Client: A tyrosine sits on a loop of my target, just ahead of a run of hydrophobic residues. The target is an arrestin-like N-terminal domain-containing protein from Pirellulaceae, and my design is a 71-residue minibinder.

Target: MNLEPKIEITLDRPNRTYLPDDELIASFEIKGTRPSEVQAIEASVLWYTEGTGEEDLATHDFRRLLPIDRNDADLTKRRKFQTRLPRSPLSYQGLIVKIRWAVRVRVFMHQGKEYMEEVPFNLGELAPAVPIATKRSSRKRADDAA

Starting binder: SNYFIEKLRSFLEVVKDAHKKVPDSPNFGKFQAQIQEIQKLIDKGGYSEKEFKEIKMMELALLVEIDKDLQ

In silico complex, binder last:
């Protein structure tokens, strides 16, 4: 018998790739537990570094869900939230430094146990403008059509 | 605070180590001015939470540029 909650997170793009100022929509659902067992949920859009000495973490968007804050006390049902992504820092996979973005969901159970799941995503940079002959776009406008 | 200054010093050591690994990179000359600006901030003692966040972002951006030179 599986008594642990399962956190399912889905992003609005299957390739999980975004540009600065894009809107990201995340959906999550808590399975494998009863609604009465869930004390709170925290959902975050965050980034963190590796290779800068100490690992740094910063939160871009944060939501805390409590039963008292909802018309429906069932925190296990599927929910969505959205955020506009910033212009920096961009995702980066380097040799000495890495910058990683993720949507993270934490579930706090009444018995004090905490469960966490995260889904990584890429926040990229707009490509330099290209000649019209190779793409249908002017220098800046075509690159916004992710 | 002392924590902020120690983070900047640690960052400068990372830059010095990267310079030893790729001494011929043409980009280290352009990083010299940025390193001097960071040293000035260290000498001034560092200040507000806003300034701390801005300096951390400048530090991260510089480290990314150095990392690109290694590739």
């Amino acid at each position: 018998m599986n008594l642990e909650p399962k956190i399912e997170i889905t992003l609005d793009r299957p390739n999980r790739t975004y540009l600065p100022d894009d809107e990201l929509i995340a959906s999550f659902e808590i399975k494998g537990t009863r609604p009465s067992e869930v004390q709170a949920i925290e959902a975050s859009v965050l980034w963190y570094t590796e290779g800068t000495g100490e690992e740094d973490l910063a939160t871009h968007d944060f939501r805390r869900l409590l039963p008292i804050d909802r018309n429906d006390a069932d925190l296990t049902k599927r929910r969505k939230f959205q955020t506009r992504l910033p212009r920096s820092p961009l995702s980066y996979q380097g040799l000495i430094v890495k910058i990683r973005w993720a949507v993270r969901v934490r579930v706090f159970m009444h018995q004090g146990k905490e469960y966490m799941e995260e889904v990584p995503f890429n926040l990229g940079e707009l490509a330099p403008a290209v000649p019209i002959a190779t793409k249908r776009s002017s220098r800046k406008r075509a690159d916004d059509a992710a | 605070s002392n924590y902020f200054i120690e983070k900047l010093r640690s960052f400068l050591e990372v830059v010095k180590d990267a310079h030893k690994k790729v001494p011929d990179s043409p980009n280290f000359g352009k990083f010299q001015a940025q390193i001097q600006e960071i040293q000035k901030l260290i000498d001034k003692g560092g200040y507000s939470e806003k300034e701390f966040k801005e300096i951390k972002m400048m530090e991260l951006a510089l480290l990314v540029e150095i990392d690109k030179d290694l590739q």

How do they meet?

Consultant: These structures and outcomes are all model predictions, so experiments might show something different. That tyrosine is the target's Tyr92, and the binder's third helix lies against it. Binder Asp67 engages the same loop, while Met57 and Leu60 rest on target Trp47 and Pro89. The binder's first helix faces the target's acidic Glu54 and Asp56.

Client: Taking the start as the incumbent, the best design so far, what does the substitution p.Asp67Gln do?

Consultant: Computed binding goes down sharply. Binder Asp67 hydrogen-bonds to target Tyr92 and to the backbone of Leu95, Ile96 and Val97, whereas the variant has no reliable placement. A longer, neutral amide probably suits that backbone less well than a compact carboxylate.

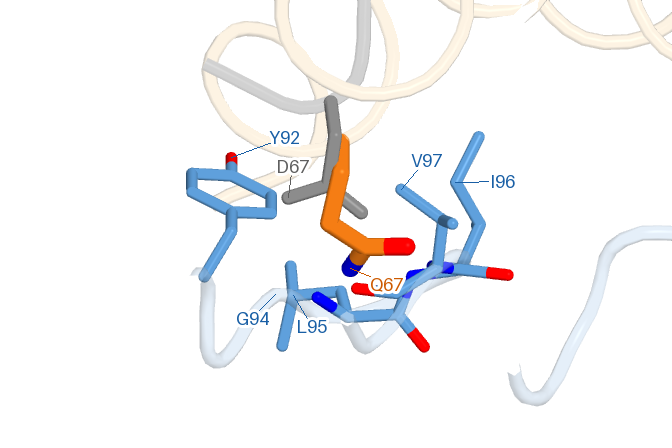
Here p.Asp67Gln is overlaid on the incumbent's pose, with the old side chain gray, the new one orange, and target Tyr92 and Gly94 through Val97 blue. In every panel, a dashed line is a polar contact in that particular model; the text follows the consensus of the predictions, so the two can differ.

Client: And p.Asp67Ile?

Consultant: It ranks far lower, and its position on the target is uncertain. The loop's hydrophobic side chains make isoleucine look plausible, but its side chain cannot replace the hydrogen bonds to the loop's backbone.

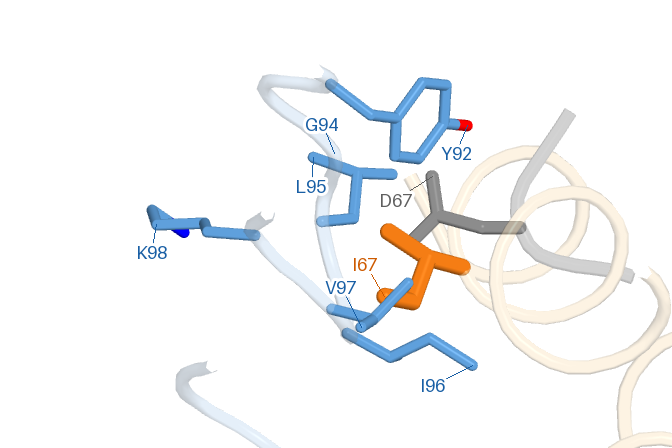
The incumbent's pose with p.Asp67Ile overlaid, near target Tyr92 and Ile96.

Client: What about p.Met57Ile, p.Leu63Pro and p.Leu70Tyr together?

Consultant: The modelled interaction gets much weaker, with no dependable complex. In the incumbent, Met57 touches target Trp47 and Pro89, Leu63 touches Thr52, and Leu70 touches Ile96. Proline may disrupt the third helix, though its effect is not isolated.

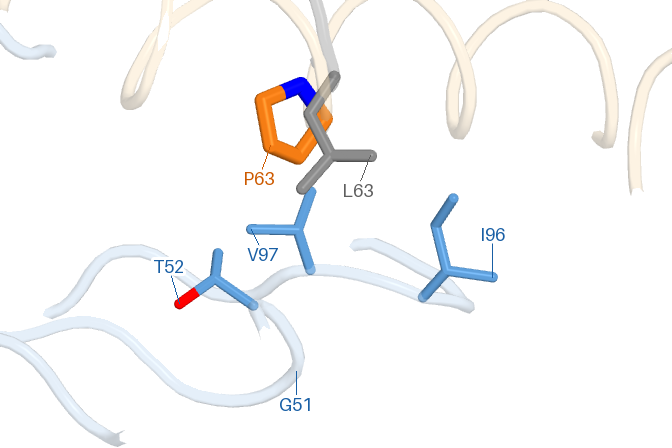
An overlay of p.Leu63Pro on the incumbent's pose, beside target Thr52 and Val97.

Client: How does p.Asp67Leu fare?

Consultant: It ranks far lower and cannot be placed with confidence. Leucine roughly shares aspartate's branching shape, which suggests that shape without the polar contacts is insufficient.

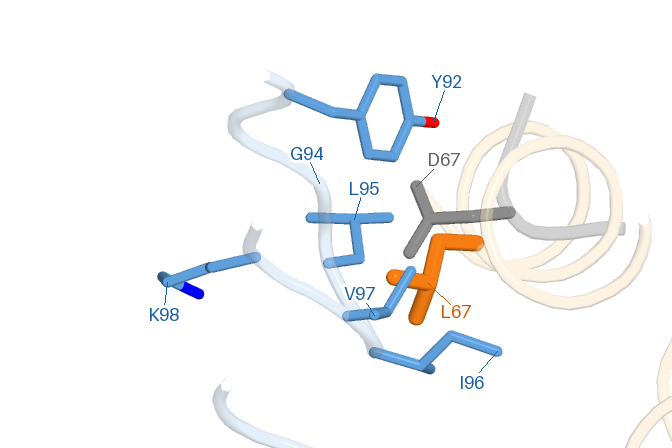
Target Tyr92 and Gly94 through Lys98, with p.Asp67Leu laid onto the incumbent's pose.

Client: What happens with p.Arg9Lys, p.Leu60Ile and p.Val64Ile?

Consultant: Computed binding goes up, and this variant becomes the incumbent. Binder Ile64 keeps valine's contact with target Tyr92 and adds Ile99. Ile60 retains target Trp47 but loses Thr49, Pro89 and Ile99, while neither residue at binder position 9 makes a lasting contact. The extra packing at 64 may help, but the three effects are mixed.

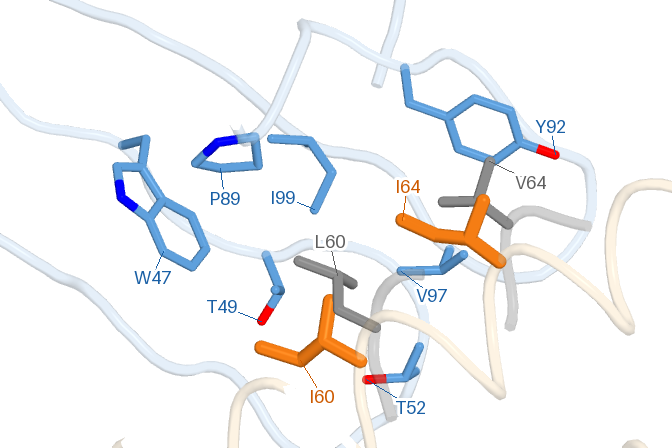
Substitutions p.Leu60Ile and p.Val64Ile among target Trp47, Tyr92 and Ile99.

Client: From there, p.Ser10Thr?

Consultant: The ranking is essentially unchanged, so the incumbent stays. Binder Ser10 hydrogen-bonds to target Glu54, and threonine has no consistent partner. That bond apparently contributes little.

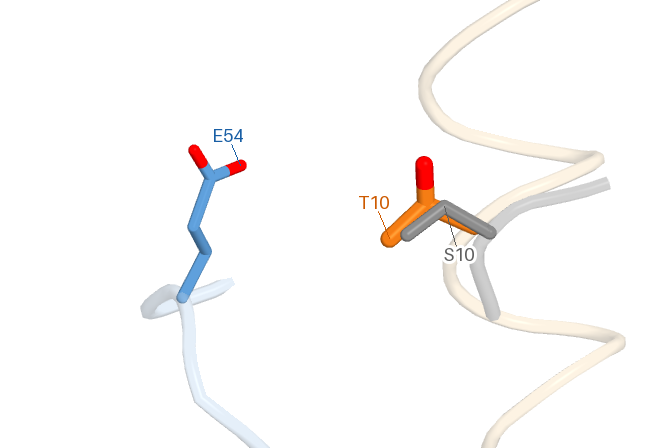
Substitution p.Ser10Thr beside target Glu54.

Client: And p.Ile60Trp, p.Leu63Ile and p.Ile64Gly?

Consultant: Computed binding drops steeply, leaving no trustworthy pose. The replaced residues touch target Trp47, Val97, Tyr92 and Ile99. Tryptophan could crowd this surface, while glycine removes a packing side chain and tends to loosen helices.

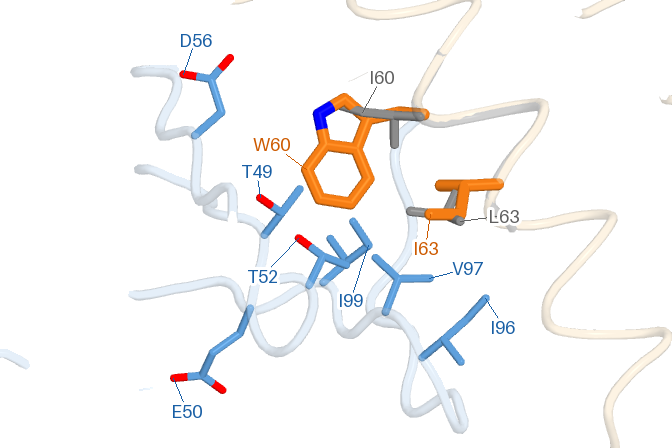
Substitutions p.Ile60Trp and p.Leu63Ile on the incumbent's pose, near target Thr49, Val97 and Ile99.

Client: What does p.Asp67Glu do?

Consultant: The modelled interaction gets much weaker. Glutamate still hydrogen-bonds to target Tyr92 and the backbone of Leu95 and Ile96, but loses Val97. Binder Lys68 also stops packing against Tyr92, and Gln71 lets go of Tyr92 and Leu95. With the charge preserved, the extra methylene seems to upset the fit.

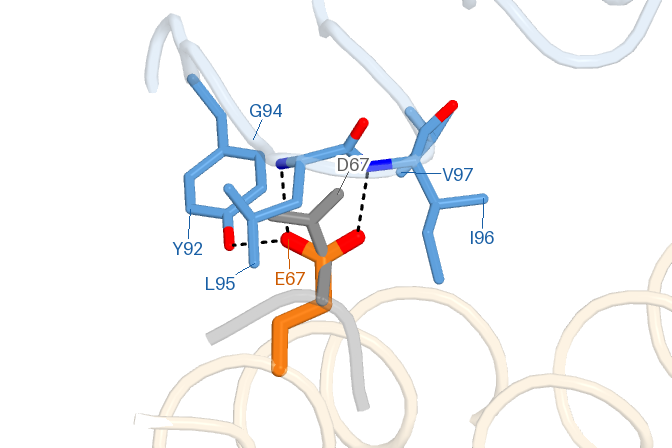
Substitution p.Asp67Glu with target Tyr92 and Gly94 through Val97.

Client: How about p.Ile60Leu?

Consultant: It ranks higher and is carried forward, along with Lys9 and Ile64. Where isoleucine touches only target Trp47, leucine also reaches Thr49 and Ile99. Branching farther from the backbone probably fits this strand surface better.

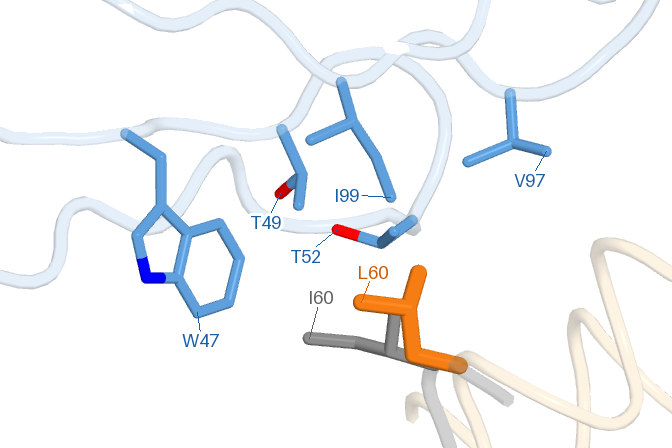
Substitution p.Ile60Leu facing target Trp47, Thr49 and Ile99.

Client: What of p.Leu60Tyr, p.Asp67Phe and p.Leu70Ile?

Consultant: This variant ranks far lower, and its docking is unresolved. Phenylalanine cannot supply Asp67's hydrogen bonds, which alone might explain it. Altering Leu60's strand packing or Leu70's contact with target Leu95 may add to the cost.

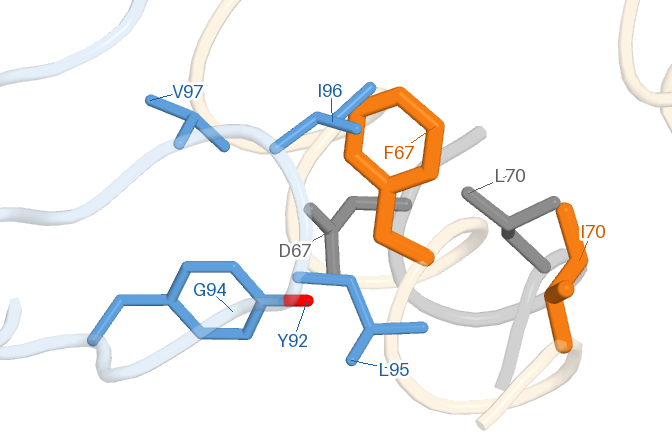
Substitutions p.Asp67Phe and p.Leu70Ile over the incumbent's pose, by target Tyr92, Leu95 and Ile96.

Client: And p.Val14Leu, p.Leu63Gln and p.Leu70Phe?

Consultant: Computed binding goes far down, and no convincing arrangement emerges. The incumbent sets Val14 against target Thr52, Leu63 against Ile96 and Val97, and Leu70 against Leu95. Polar glutamine may suit that hydrophobic patch poorly, or the other two may be too bulky.

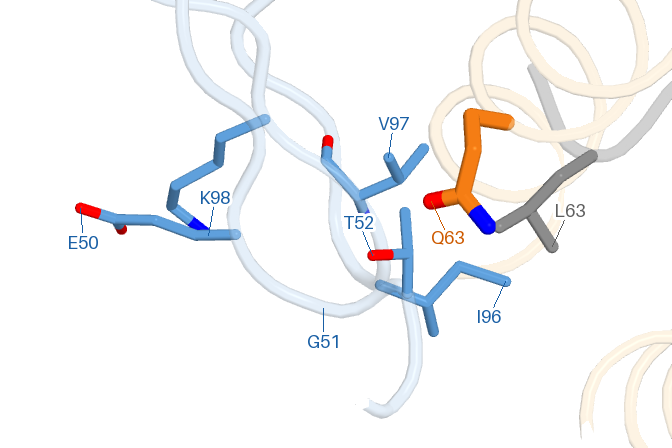
Target Thr52, Ile96 and Val97, with p.Leu63Gln overlaid on the incumbent's pose.

Client: What comes of p.Val14Tyr, p.Ile64Tyr and p.Lys68Thr?

Consultant: A much weaker modelled interaction, with geometry too uncertain to read. Binder Ile64 and Lys68 both lean on target Tyr92 in the incumbent, and Val14 on Thr52. The new rings may not fit, and threonine lacks lysine's reach.

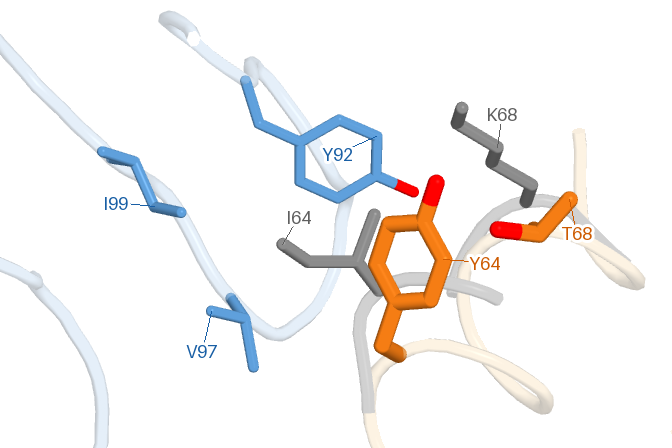
Substitutions p.Ile64Tyr and p.Lys68Thr near target Tyr92, Val97 and Ile99.

Client: How do p.Glu6Arg, p.Ser10Thr and p.Ile64Val fare?

Consultant: The modelled interaction gets stronger, and all three enter the incumbent. Binder Glu6 has no regular partner, but Arg6 forms a salt bridge with target Glu54. Position 10 has no persistent contact before or after, and Val64 keeps target Tyr92 while giving up Ile99. Turning a negative charge positive near an acidic stretch is the likeliest benefit, though no variant isolates it.

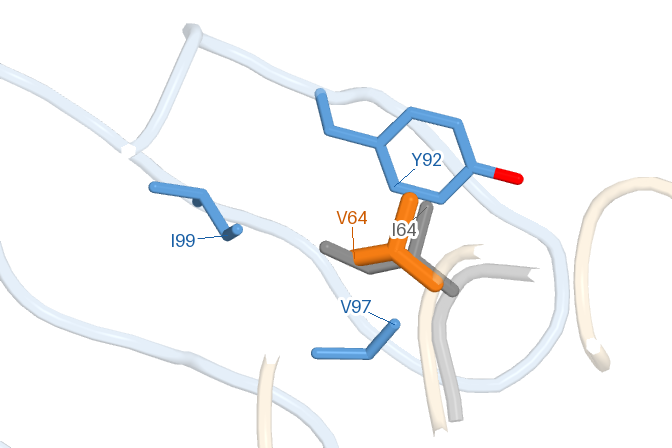
Substitution p.Ile64Val beside target Tyr92, Val97 and Ile99.

Client: What about p.Phe11Val, p.Lys68Met and p.Leu70Ala?

Consultant: That variant ranks far lower, and the binder shifts. Val11 loses phenylalanine's packing against target Thr52 and Asp56. Ala70 only grazes Leu95, where leucine rests on Ile96, while Met68 preserves the Tyr92 contacts. Binder Val14 gains target Gly53, but Arg6's salt bridge goes, as do Leu63's contact with Ile96 and Gln71's with Leu95. The two smaller side chains plausibly leave the helices less well braced.

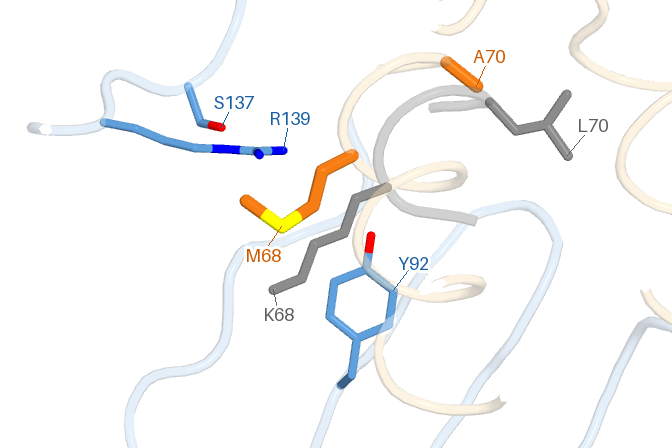
Substitutions p.Lys68Met and p.Leu70Ala with target Tyr92, Ser137 and Arg139, the old binder laid onto the new pose.

Client: And p.Val14Trp, p.Met57Trp and p.Leu60Asn?

Consultant: Computed binding falls heavily, without a credible pose. Bulky tryptophans replace residues that touch target Thr52, Trp47 and Pro89, and a polar amide replaces Leu60. Crowding, lost hydrophobic packing or both could be responsible.

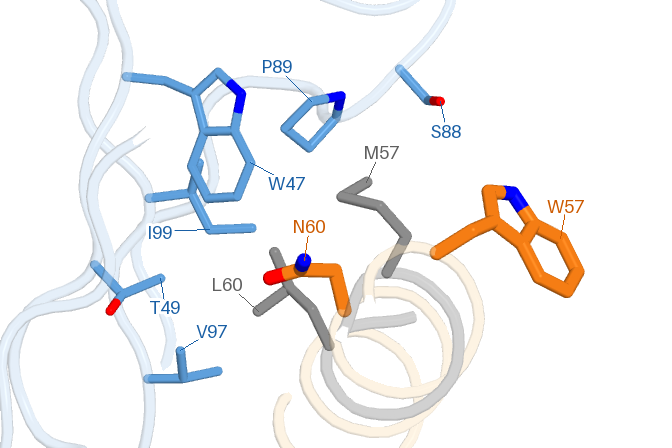
Substitutions p.Leu60Asn and p.Met57Trp on the incumbent's pose, near target Trp47, Pro89 and Ile99.

Client: What does p.Leu60Asn do alone?

Consultant: It also ranks far lower. Asparagine keeps target Trp47 and hydrogen-bonds to Asp56, but loses Thr49, Pro89 and Ile99. Binder Lys56 gains a hydrogen bond to the backbone of target Leu57, while Phe11 leaves Thr52. The new polar contacts apparently cannot repay the lost packing.

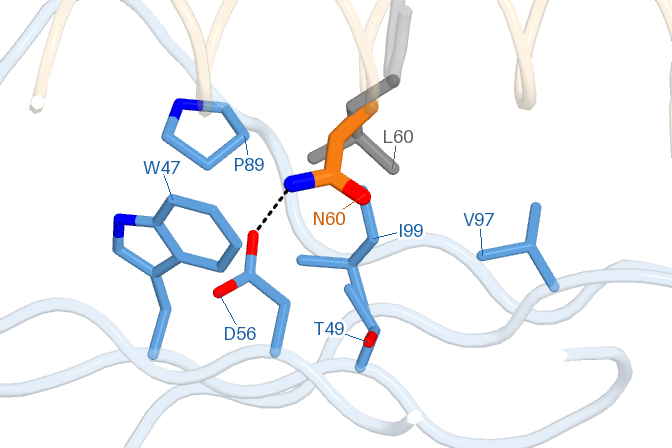
Substitution p.Leu60Asn among target Trp47, Thr49, Asp56 and Ile99.

Client: Which design ranks highest overall?

Consultant: The one carrying p.Glu6Arg, p.Arg9Lys and p.Ser10Thr, which ranks far above the start and has a confidently predicted interface. All three lie in the first helix, since positions 60 and 64 are back to their starting residues. The contacts explain no benefit from Lys9 or Thr10.

Final binder: SNYFIRKLKTFLEVVKDAHKKVPDSPNFGKFQAQIQEIQKLIDKGGYSEKEFKEIKMMELALLVEIDKDLQ

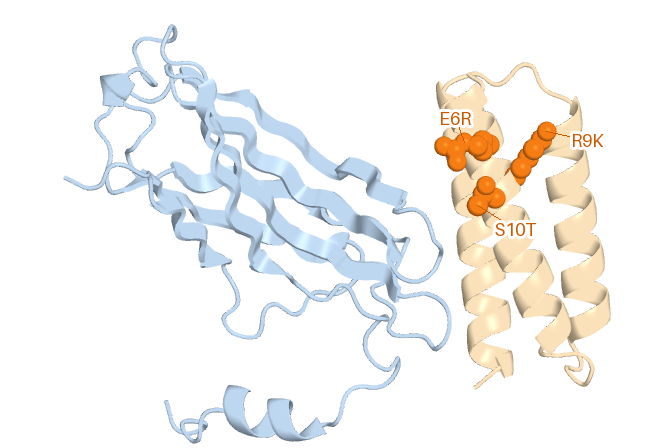
The whole final complex, with the target pale blue, the binder pale orange and side chains that differ from the start as orange spheres.

Client: So what does this target want from a binder?

Consultant: The predictions favor aspartate at binder position 67, bonding to target Tyr92 and the backbone of Leu95 through Val97. At 60 they favor leucine, over isoleucine and especially asparagine, against target Trp47, Thr49, Pro89 and Ile99.

Evidence elsewhere comes from combined substitutions and is less certain. It supports valine or isoleucine at 64 beside target Tyr92, hydrophobic packing from binder Phe11, Val14, Met57, Leu63 and Leu70, and arginine at 6 facing target Glu54. The predictions argue against replacing Asp67, even with glutamate, and more tentatively against adding large aromatics to this face, shrinking Phe11 and Leu70, or putting proline or glycine into the third helix.